Target, the HTH-type transcriptional regulator CueR of Vibrio cholerae serotype O1: MNISQIAKLTSLTAKSIRLYEEKGLIIPPLRSESGYRTYTQQHVDDLLLIARCRRVGFSLDECKAMLTLANDPNRTSAAVRARAQEKWQEISRKLSELTMIKQQLEEWIASCPGDQGSDCPIIEQLKGHCCSNNKTKTP

Starting minibinder: GLDEAKVKALSEKEKRKVGVDVTSKDFKAYAKDPKAAEKLMEHARIFIKVFEDNPEIANAYKEMLSLLENGGSFKEIDDAFDDVVGVLQ

Computed backbone of the complex, before any changes:
Amino acid sequence: MNISQIAKLTSLTAKSIRLYEEKGLIIPPLRSESGYRTYTQQHVDDLLLIARCRRVGFSLDECKAMLTLANDPNRTSAAVRARAQEKWQEISRKLSELTMIKQQLEEWIASCPGDQGSDCPIIEQLKGHCCSNNKTKTP
Amino acid sequence: GLDEAKVKALSEKEKRKVGVDVTSKDFKAYAKDPKAAEKLMEHARIFIKVFEDNPEIANAYKEMLSLLENGGSFKEIDDAFDDVVGVLQ
């Protein structure tokens, strides 16, 4: 099948398929006698796997490793699970970090009067002035 | 060579086959010697007119022609050639 046919079958752009070839994620396609690239069912299966891994947040290198496991008849479910768990832990850390950042911003926003004046506890905190963010003692 | 009026008179299946055969021959010549680009461009302009009622095919030829006219890399033109064949078949 040609580039247009495999792009339709995988719901990928021709540009993405060429990128994955250049990065070594798929076996380079053979050339027809007419000189254009020809793709196989194995290319379809590998590209679909790559697309699914990318949607979950795997890097191209991680997709390459997962593809190697997927095509290994001696793979274990433990090896596959371990890679998924590593990604899960990475995502969990990022969520925790984003939660802490959001919490800090909530505290800064709550402490700032949001008026036309120049006094801003957010700026004081950014300048490194400790414990200067409270303008009033009353609730 | 290639005669626009004679090609336009062919069936759609025959036009597409001529497109693949001529474009592939021209591209192989260009791949061996970049000075052969003139023939590839000349025939691309003819196929744009032959396929004027099929925007997918005409646009693929226009993209390859634009790369050839504007000093596109061999890789860009090779990829555009694959795209032309992809829409013809």

All structures and outcomes described here are computed predictions, and none has been measured in an experiment.

## Trial 1: S24L

S24L, in binder helix 2, is strongly disfavored by the calculation. In the starting design, S24 rests against S34 in a target loop; with leucine there, the model cannot place the binder reliably. The larger side chain may not fit so close to the loop. The starting design remains the running best.

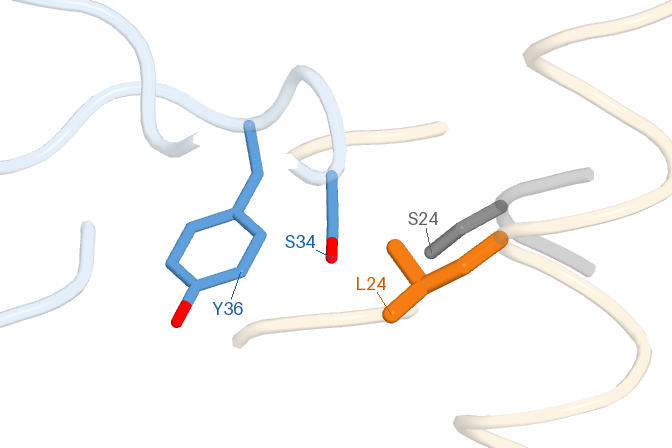
S24L beside target S34 and Y36, with the old side chain in gray, the new one in orange and target residues in blue. In every panel, a dashed line is a polar contact in that particular model; the text goes by what most predictions agree on, which may be fewer bonds.

## Trial 2: V20F

V20F is predicted to be beneficial and joins the running best. V20, in helix 2, makes no consistent contact with the target, whereas F20 lies against target S34 and Y36. The aromatic ring probably spans a gap that valine cannot, outweighing the loss of a hydrogen bond from binder Q89 to target Y36.

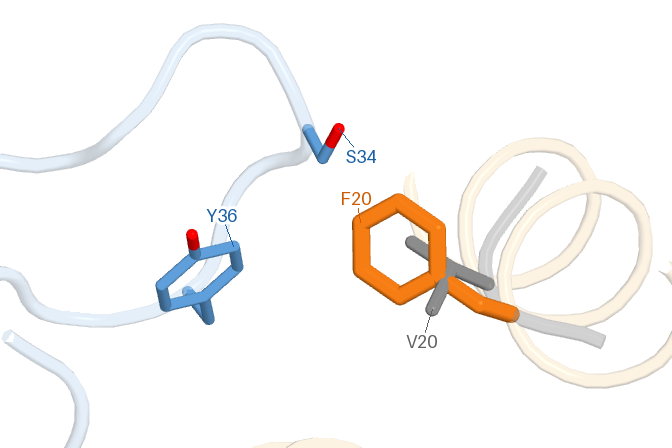
V20F with target S34 and Y36.

## Trial 3: E4P

E4P is predicted to be neutral and is not kept. Neither glutamate nor proline engages the target from this helix 1 position. Binder F81 loses its contact with target G35, at no evident cost. Proline often disrupts helices, but may be tolerated this near the start of the chain.

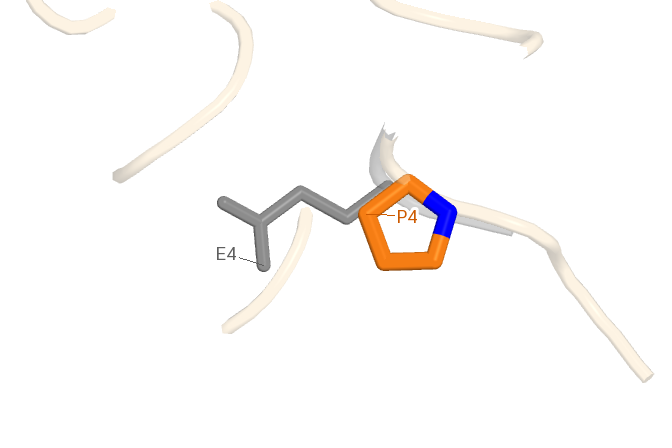
E4P, with no target residue near enough to draw.

## Trial 4: S24M+K75H+D83W

With S24M+K75H+D83W, the design is much less likely to bind, by the model, and the set is discarded. In the running best, S24 only grazes target S34, while K75 and D83 in helix 5 form salt bridges with target E22 and R18, respectively. The variant has no dependable binding geometry. Crowding at position 24 and the removal of charged partners are both plausible causes, but their effects cannot be separated.

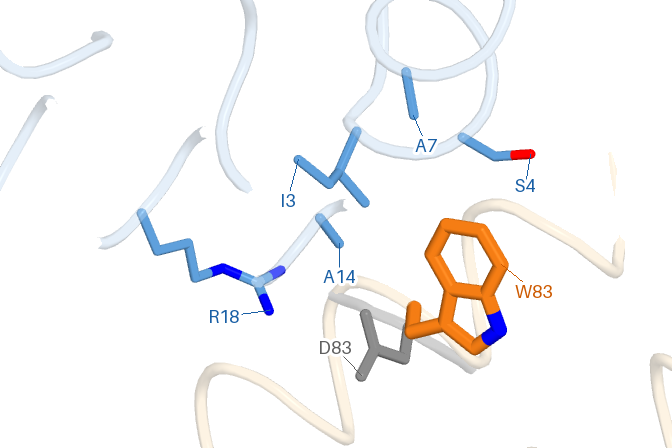
D83W with target I3, S4, A7, A14 and R18.

## Trial 5: S24L

S24L, now made in the presence of F20, is again predicted to be highly deleterious and is dropped. Although the serine hardly touches target S34, replacing it leaves the binder's placement uncertain. This suggests that its value lies in being small, more than in the contact it makes.

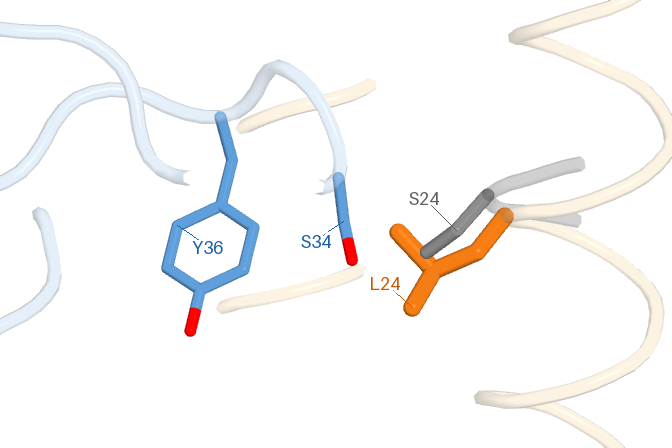
S24L with target S34 and Y36.

## Trial 6: D82F+D83T+Q89I

The calculation strongly disfavors D82F+D83T+Q89I, and the running best stands. Binder D82 ordinarily sits against target Y36 and R37, holding R37 through both a salt bridge and a hydrogen bond to its backbone. Binder D83 pairs with target R18, and the terminal Q89 hydrogen-bonds to target N2. The variant yields no trustworthy complex. Removing two carboxylates that face arginines is a likely cause, though no single substitution can be blamed.

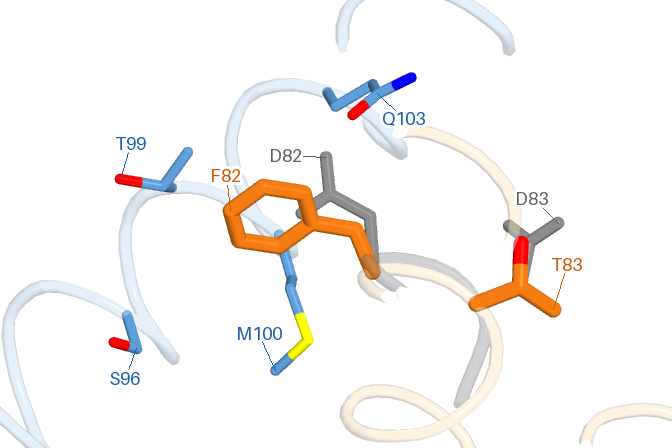
D82F and D83T, with the old binder laid onto the new pose and target S96, T99, M100 and Q103 drawn.

## Trial 7: I46Y

I46Y leaves the design about as likely to bind, by the model, and is not adopted. Neither residue at this helix 3 position makes a persistent contact with the target. Elsewhere, binder K75 loses its packing and salt bridge with target E22, which suggests that this pairing contributes little.

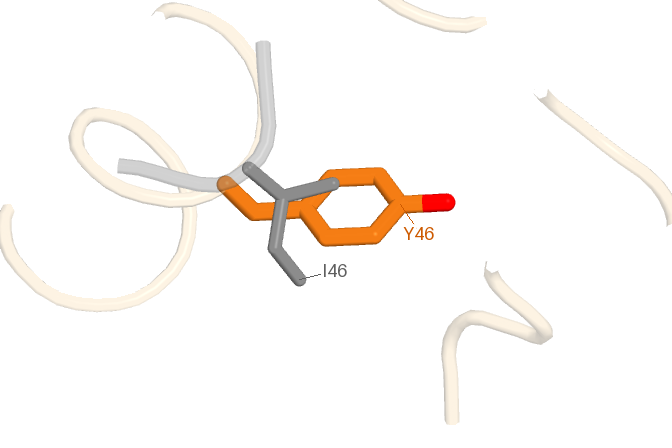
I46Y, with no target residue within drawing distance.

## Trial 8: K75R

The predicted effect of K75R is neutral, so lysine stays. Arginine still lies against target E22, but exchanges the salt bridge for a hydrogen bond to the backbone of target R18. Like lysine, it puts a positive charge near target R37. Binder D82 gains contact with target I3 as binder F81 loses target G35, and these small changes may cancel.

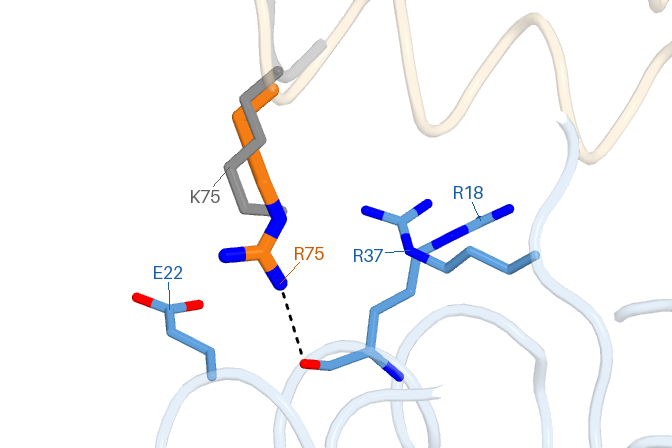
K75R among target R18, E22 and R37.

## Trial 9: D79W

D79W is favored by the calculation and is carried forward with F20. D79, in helix 5, forms salt bridges with target R18 and R37 and a backbone hydrogen bond to R18. Tryptophan gives these up and spreads across target I3, R18, E21 and R37; the salt bridge from binder D83 to R18 also disappears. Long charged side chains offer hydrocarbon surface to an indole ring, and in this background the broader packing appears to repay the lost ion pairs.

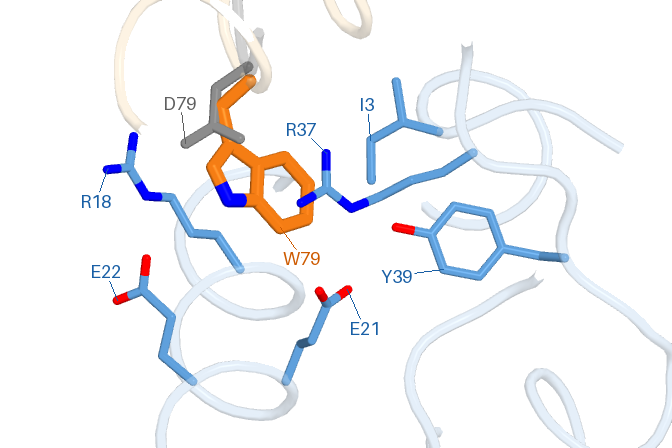
D79W with target I3, R18, E21, E22, R37 and Y39.

## Trial 10: D78W

D78W is predicted to be strongly deleterious and is rejected. D78, in helix 5, forms salt bridges with both R31 and R37 of the target. Tryptophan instead leans on target R31 and G35 and hydrogen-bonds to the G35 backbone. Other contacts shift: binder F20 loses target S34, binder W79 loses target E21, and binder K28 trades its hydrogen bond to target E33 for a salt bridge. The new contacts apparently cannot replace a negative charge between two arginines.

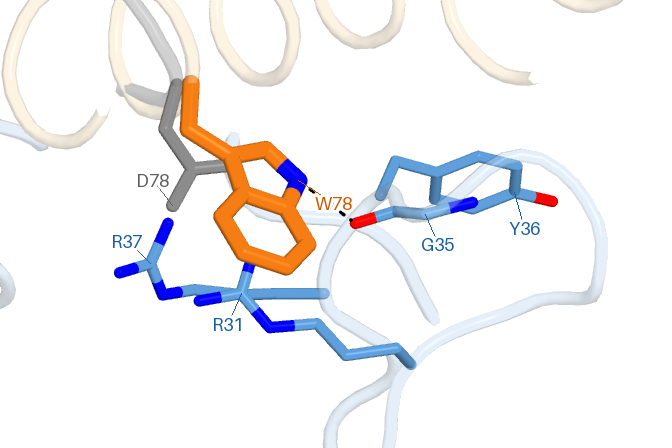
D78W with target R31, G35, Y36 and R37.

## Trial 11: F81I

By the model, F81I makes binding far less likely, and phenylalanine is retained. F81 extends from helix 5 onto target G35 and Y36, while isoleucine holds no lasting contact. Binder F27 picks up G35, but binder F20 loses target S34, and binder K28 again swaps its hydrogen bond to target E33 for a salt bridge. The shorter, branched side chain probably cannot cover the exposed backbone at glycine as a flat ring does.

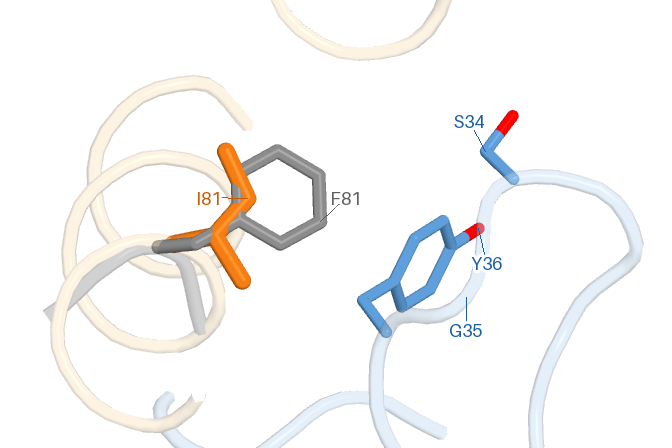
F81I beside target S34, G35 and Y36.

## Trial 12: K75S+W79Q+Q89W

K75S+W79Q+Q89W is heavily disfavored by the calculation and is set aside. S75 no longer reaches target E22, Q79 contacts only target R18, and W89 replaces the hydrogen bond to target N2 with glancing contacts. Binder D82 also loses its packing against target Y36. A restored salt bridge from binder D83 to R18 and a backbone hydrogen bond from binder G86 to target S4 do not compensate. Thinner packing may explain the result, but each substitution's share is unknown.

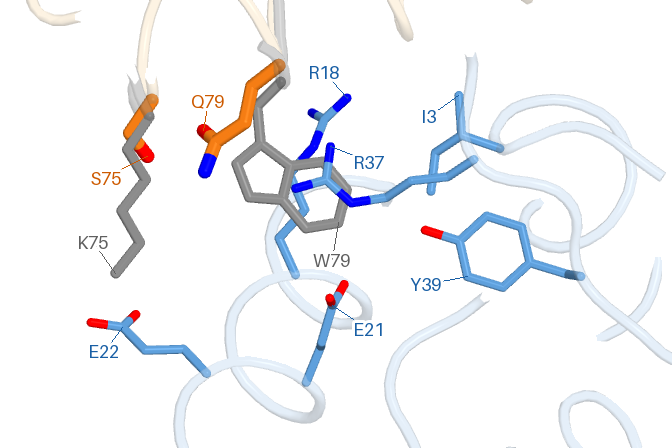
W79Q and K75S with target I3, R18, E21, E22, R37 and Y39.

## Trial 13: W79R

W79R is predicted to be deleterious, leaving the running best unchanged. Arginine forms a salt bridge with target E22, and binder D83 regains its own with target R18. However, the packing against target I3, E21 and R37 is gone, and the new positive charge sits next to R18. Repulsion combined with reduced coverage is a reasonable explanation.

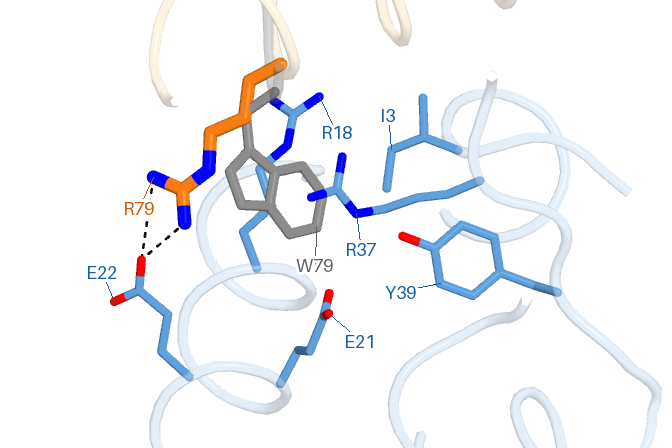
W79R with target I3, R18, E21, E22, R37 and Y39.

## Trial 14: K13E+Y61K+F81Y

The K13E+Y61K+F81Y variant is much less likely to bind, by the model, and goes no further. Of the original residues, only F81 consistently touches the target, at G35 and Y36, and the variant has no well-defined bound position. The added hydroxyl at 81 might crowd the target loop, or the charge changes in helices 2 and 4 might disturb the binder's fold. The trial cannot distinguish these possibilities.

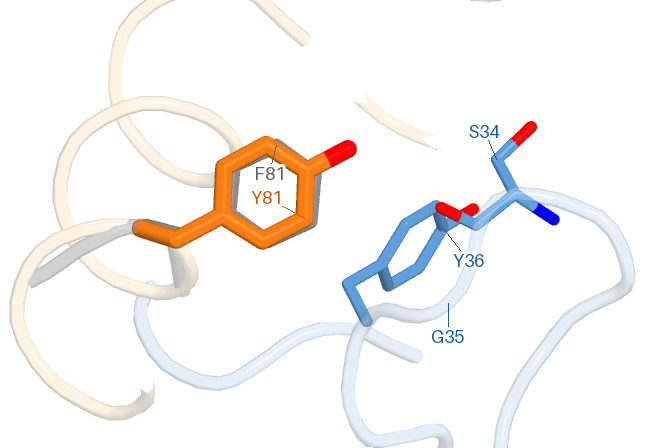
F81Y beside target S34, G35 and Y36.

## Trial 15: K75H

The calculation neither favors nor disfavors K75H, and it is not kept. Histidine stays against target E22, with a hydrogen bond in place of the salt bridge, so a full positive charge seems unnecessary here. Although the background differs, this points toward S24M or D83W as the source of the loss in trial 4.

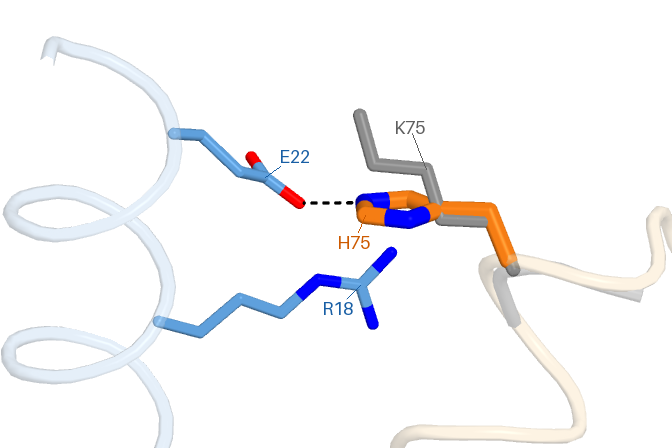
K75H with target R18 and E22.

## Trial 16: F20S

F20S is disfavored by the calculation, so F20 remains. Serine loses the ring's contacts with target S34 and Y36. Binder F81 now touches S34, and the backbone of binder G86 hydrogen-bonds to target S4, without making up the difference. Together with trial 2, this suggests that position 20 needs enough bulk to reach the target loop.

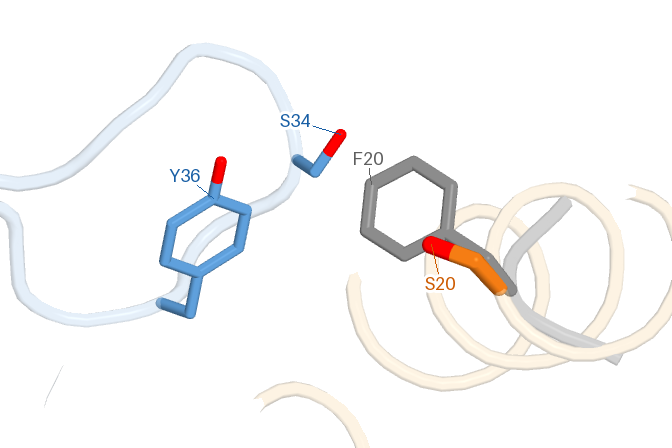
F20S with target S34 and Y36.

## Trial 17: L2P+A44L+R45K

L2P+A44L+R45K is predicted to be slightly beneficial, and all three substitutions enter the running best. Position 2 lies in the binder's N-terminal loop, and positions 44 and 45 in helix 3. None engages the target steadily before or after, so the contacts do not explain the small gain, and it cannot be assigned to any one substitution.

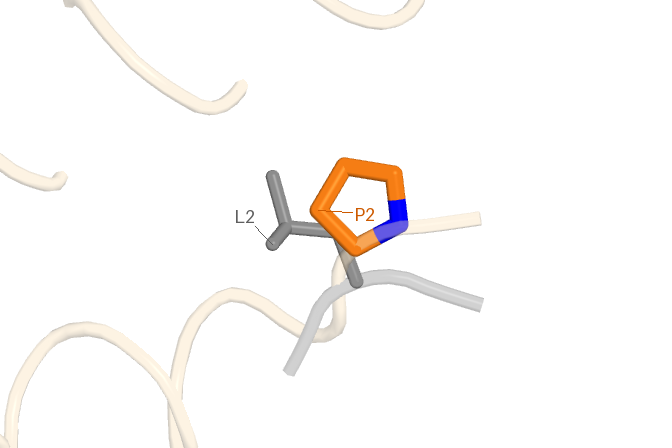
L2P, with no target residue close enough to show.

## Trial 18: W79D

The reversion W79D is predicted to be neutral and is not adopted. In the running best, W79 covers target R18, E21 and R37 and hydrogen-bonds to target E22. Aspartate restores the salt bridges to R18 and R37, and binder D83 again pairs with R18. Charge pairing and aromatic packing thus appear comparable here. The advantage of tryptophan in trial 9 may depend on the background, for reasons the contacts do not reveal.

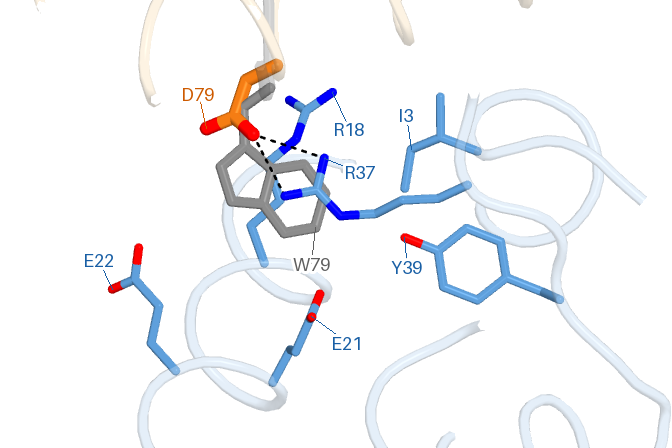
W79D with target I3, R18, E21, E22, R37 and Y39.

## Trial 19: Q89Y

Q89Y makes the design less likely to bind, by the model, and is discarded. Glutamine at the binder's C-terminus hydrogen-bonds to target N2, which tyrosine merely brushes. A new backbone hydrogen bond from binder G86 to target S4 does not offset the change. A flexible amide probably suits this polar partner better than a bulky ring.

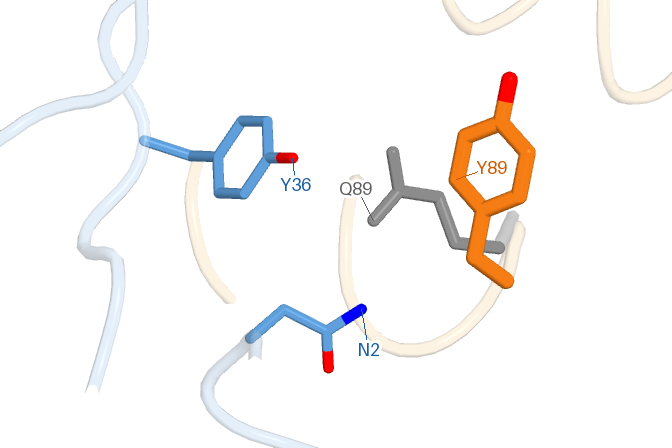
Q89Y with target N2 and Y36.

## Final design

The best design overall comes from trial 17 and carries L2P+V20F+A44L+R45K+D79W. The calculation strongly favors it over the starting design, and its interface is predicted with confidence.

Final sequence: GPDEAKVKALSEKEKRKVGFDVTSKDFKAYAKDPKAAEKLMEHLKIFIKVFEDNPEIANAYKEMLSLLENGGSFKEIDWAFDDVVGVLQ

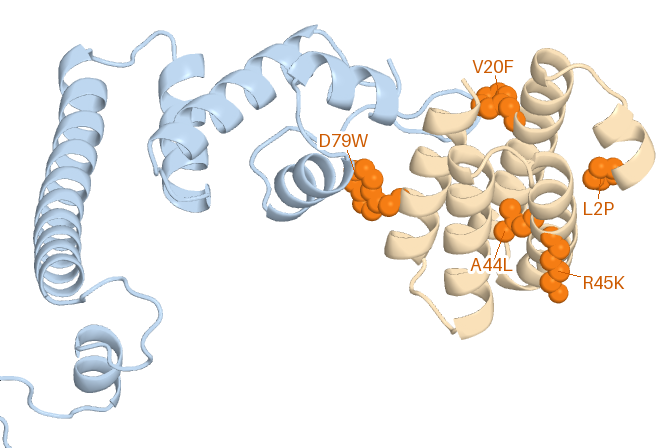
The final complex, with the target in pale blue, the binder in pale orange and side chains that differ from the start as orange spheres.

## What the target wants from a binder

The predictions favor a binder that meets the target loop from R31 to R37 with both acidic and aromatic side chains. Binder D78 pairs with target R31 and R37, and binder D82 holds both the side chain and backbone of R37, although position 82 is never varied alone. Phenylalanines at binder positions 20 and 81 cover target S34, G35 and Y36, and glutamine at 89 supplies a hydrogen bond to target N2. Binder K28 and V85, both untested, add contacts with target E33 and S34 and with target Y36, respectively.

Binder position 79, facing target R18 and R37, accepts either tryptophan for packing or aspartate for salt bridges, with tryptophan ahead in one background. Position 75 is permissive among lysine, arginine and histidine, while position 24 appears to need a small residue.

The predictions argue against leucine at binder position 24, a positive charge at 79, tyrosine at 89, smaller nonaromatic residues at 20 or 81, and exchanging the carboxylate at 78 for a large ring.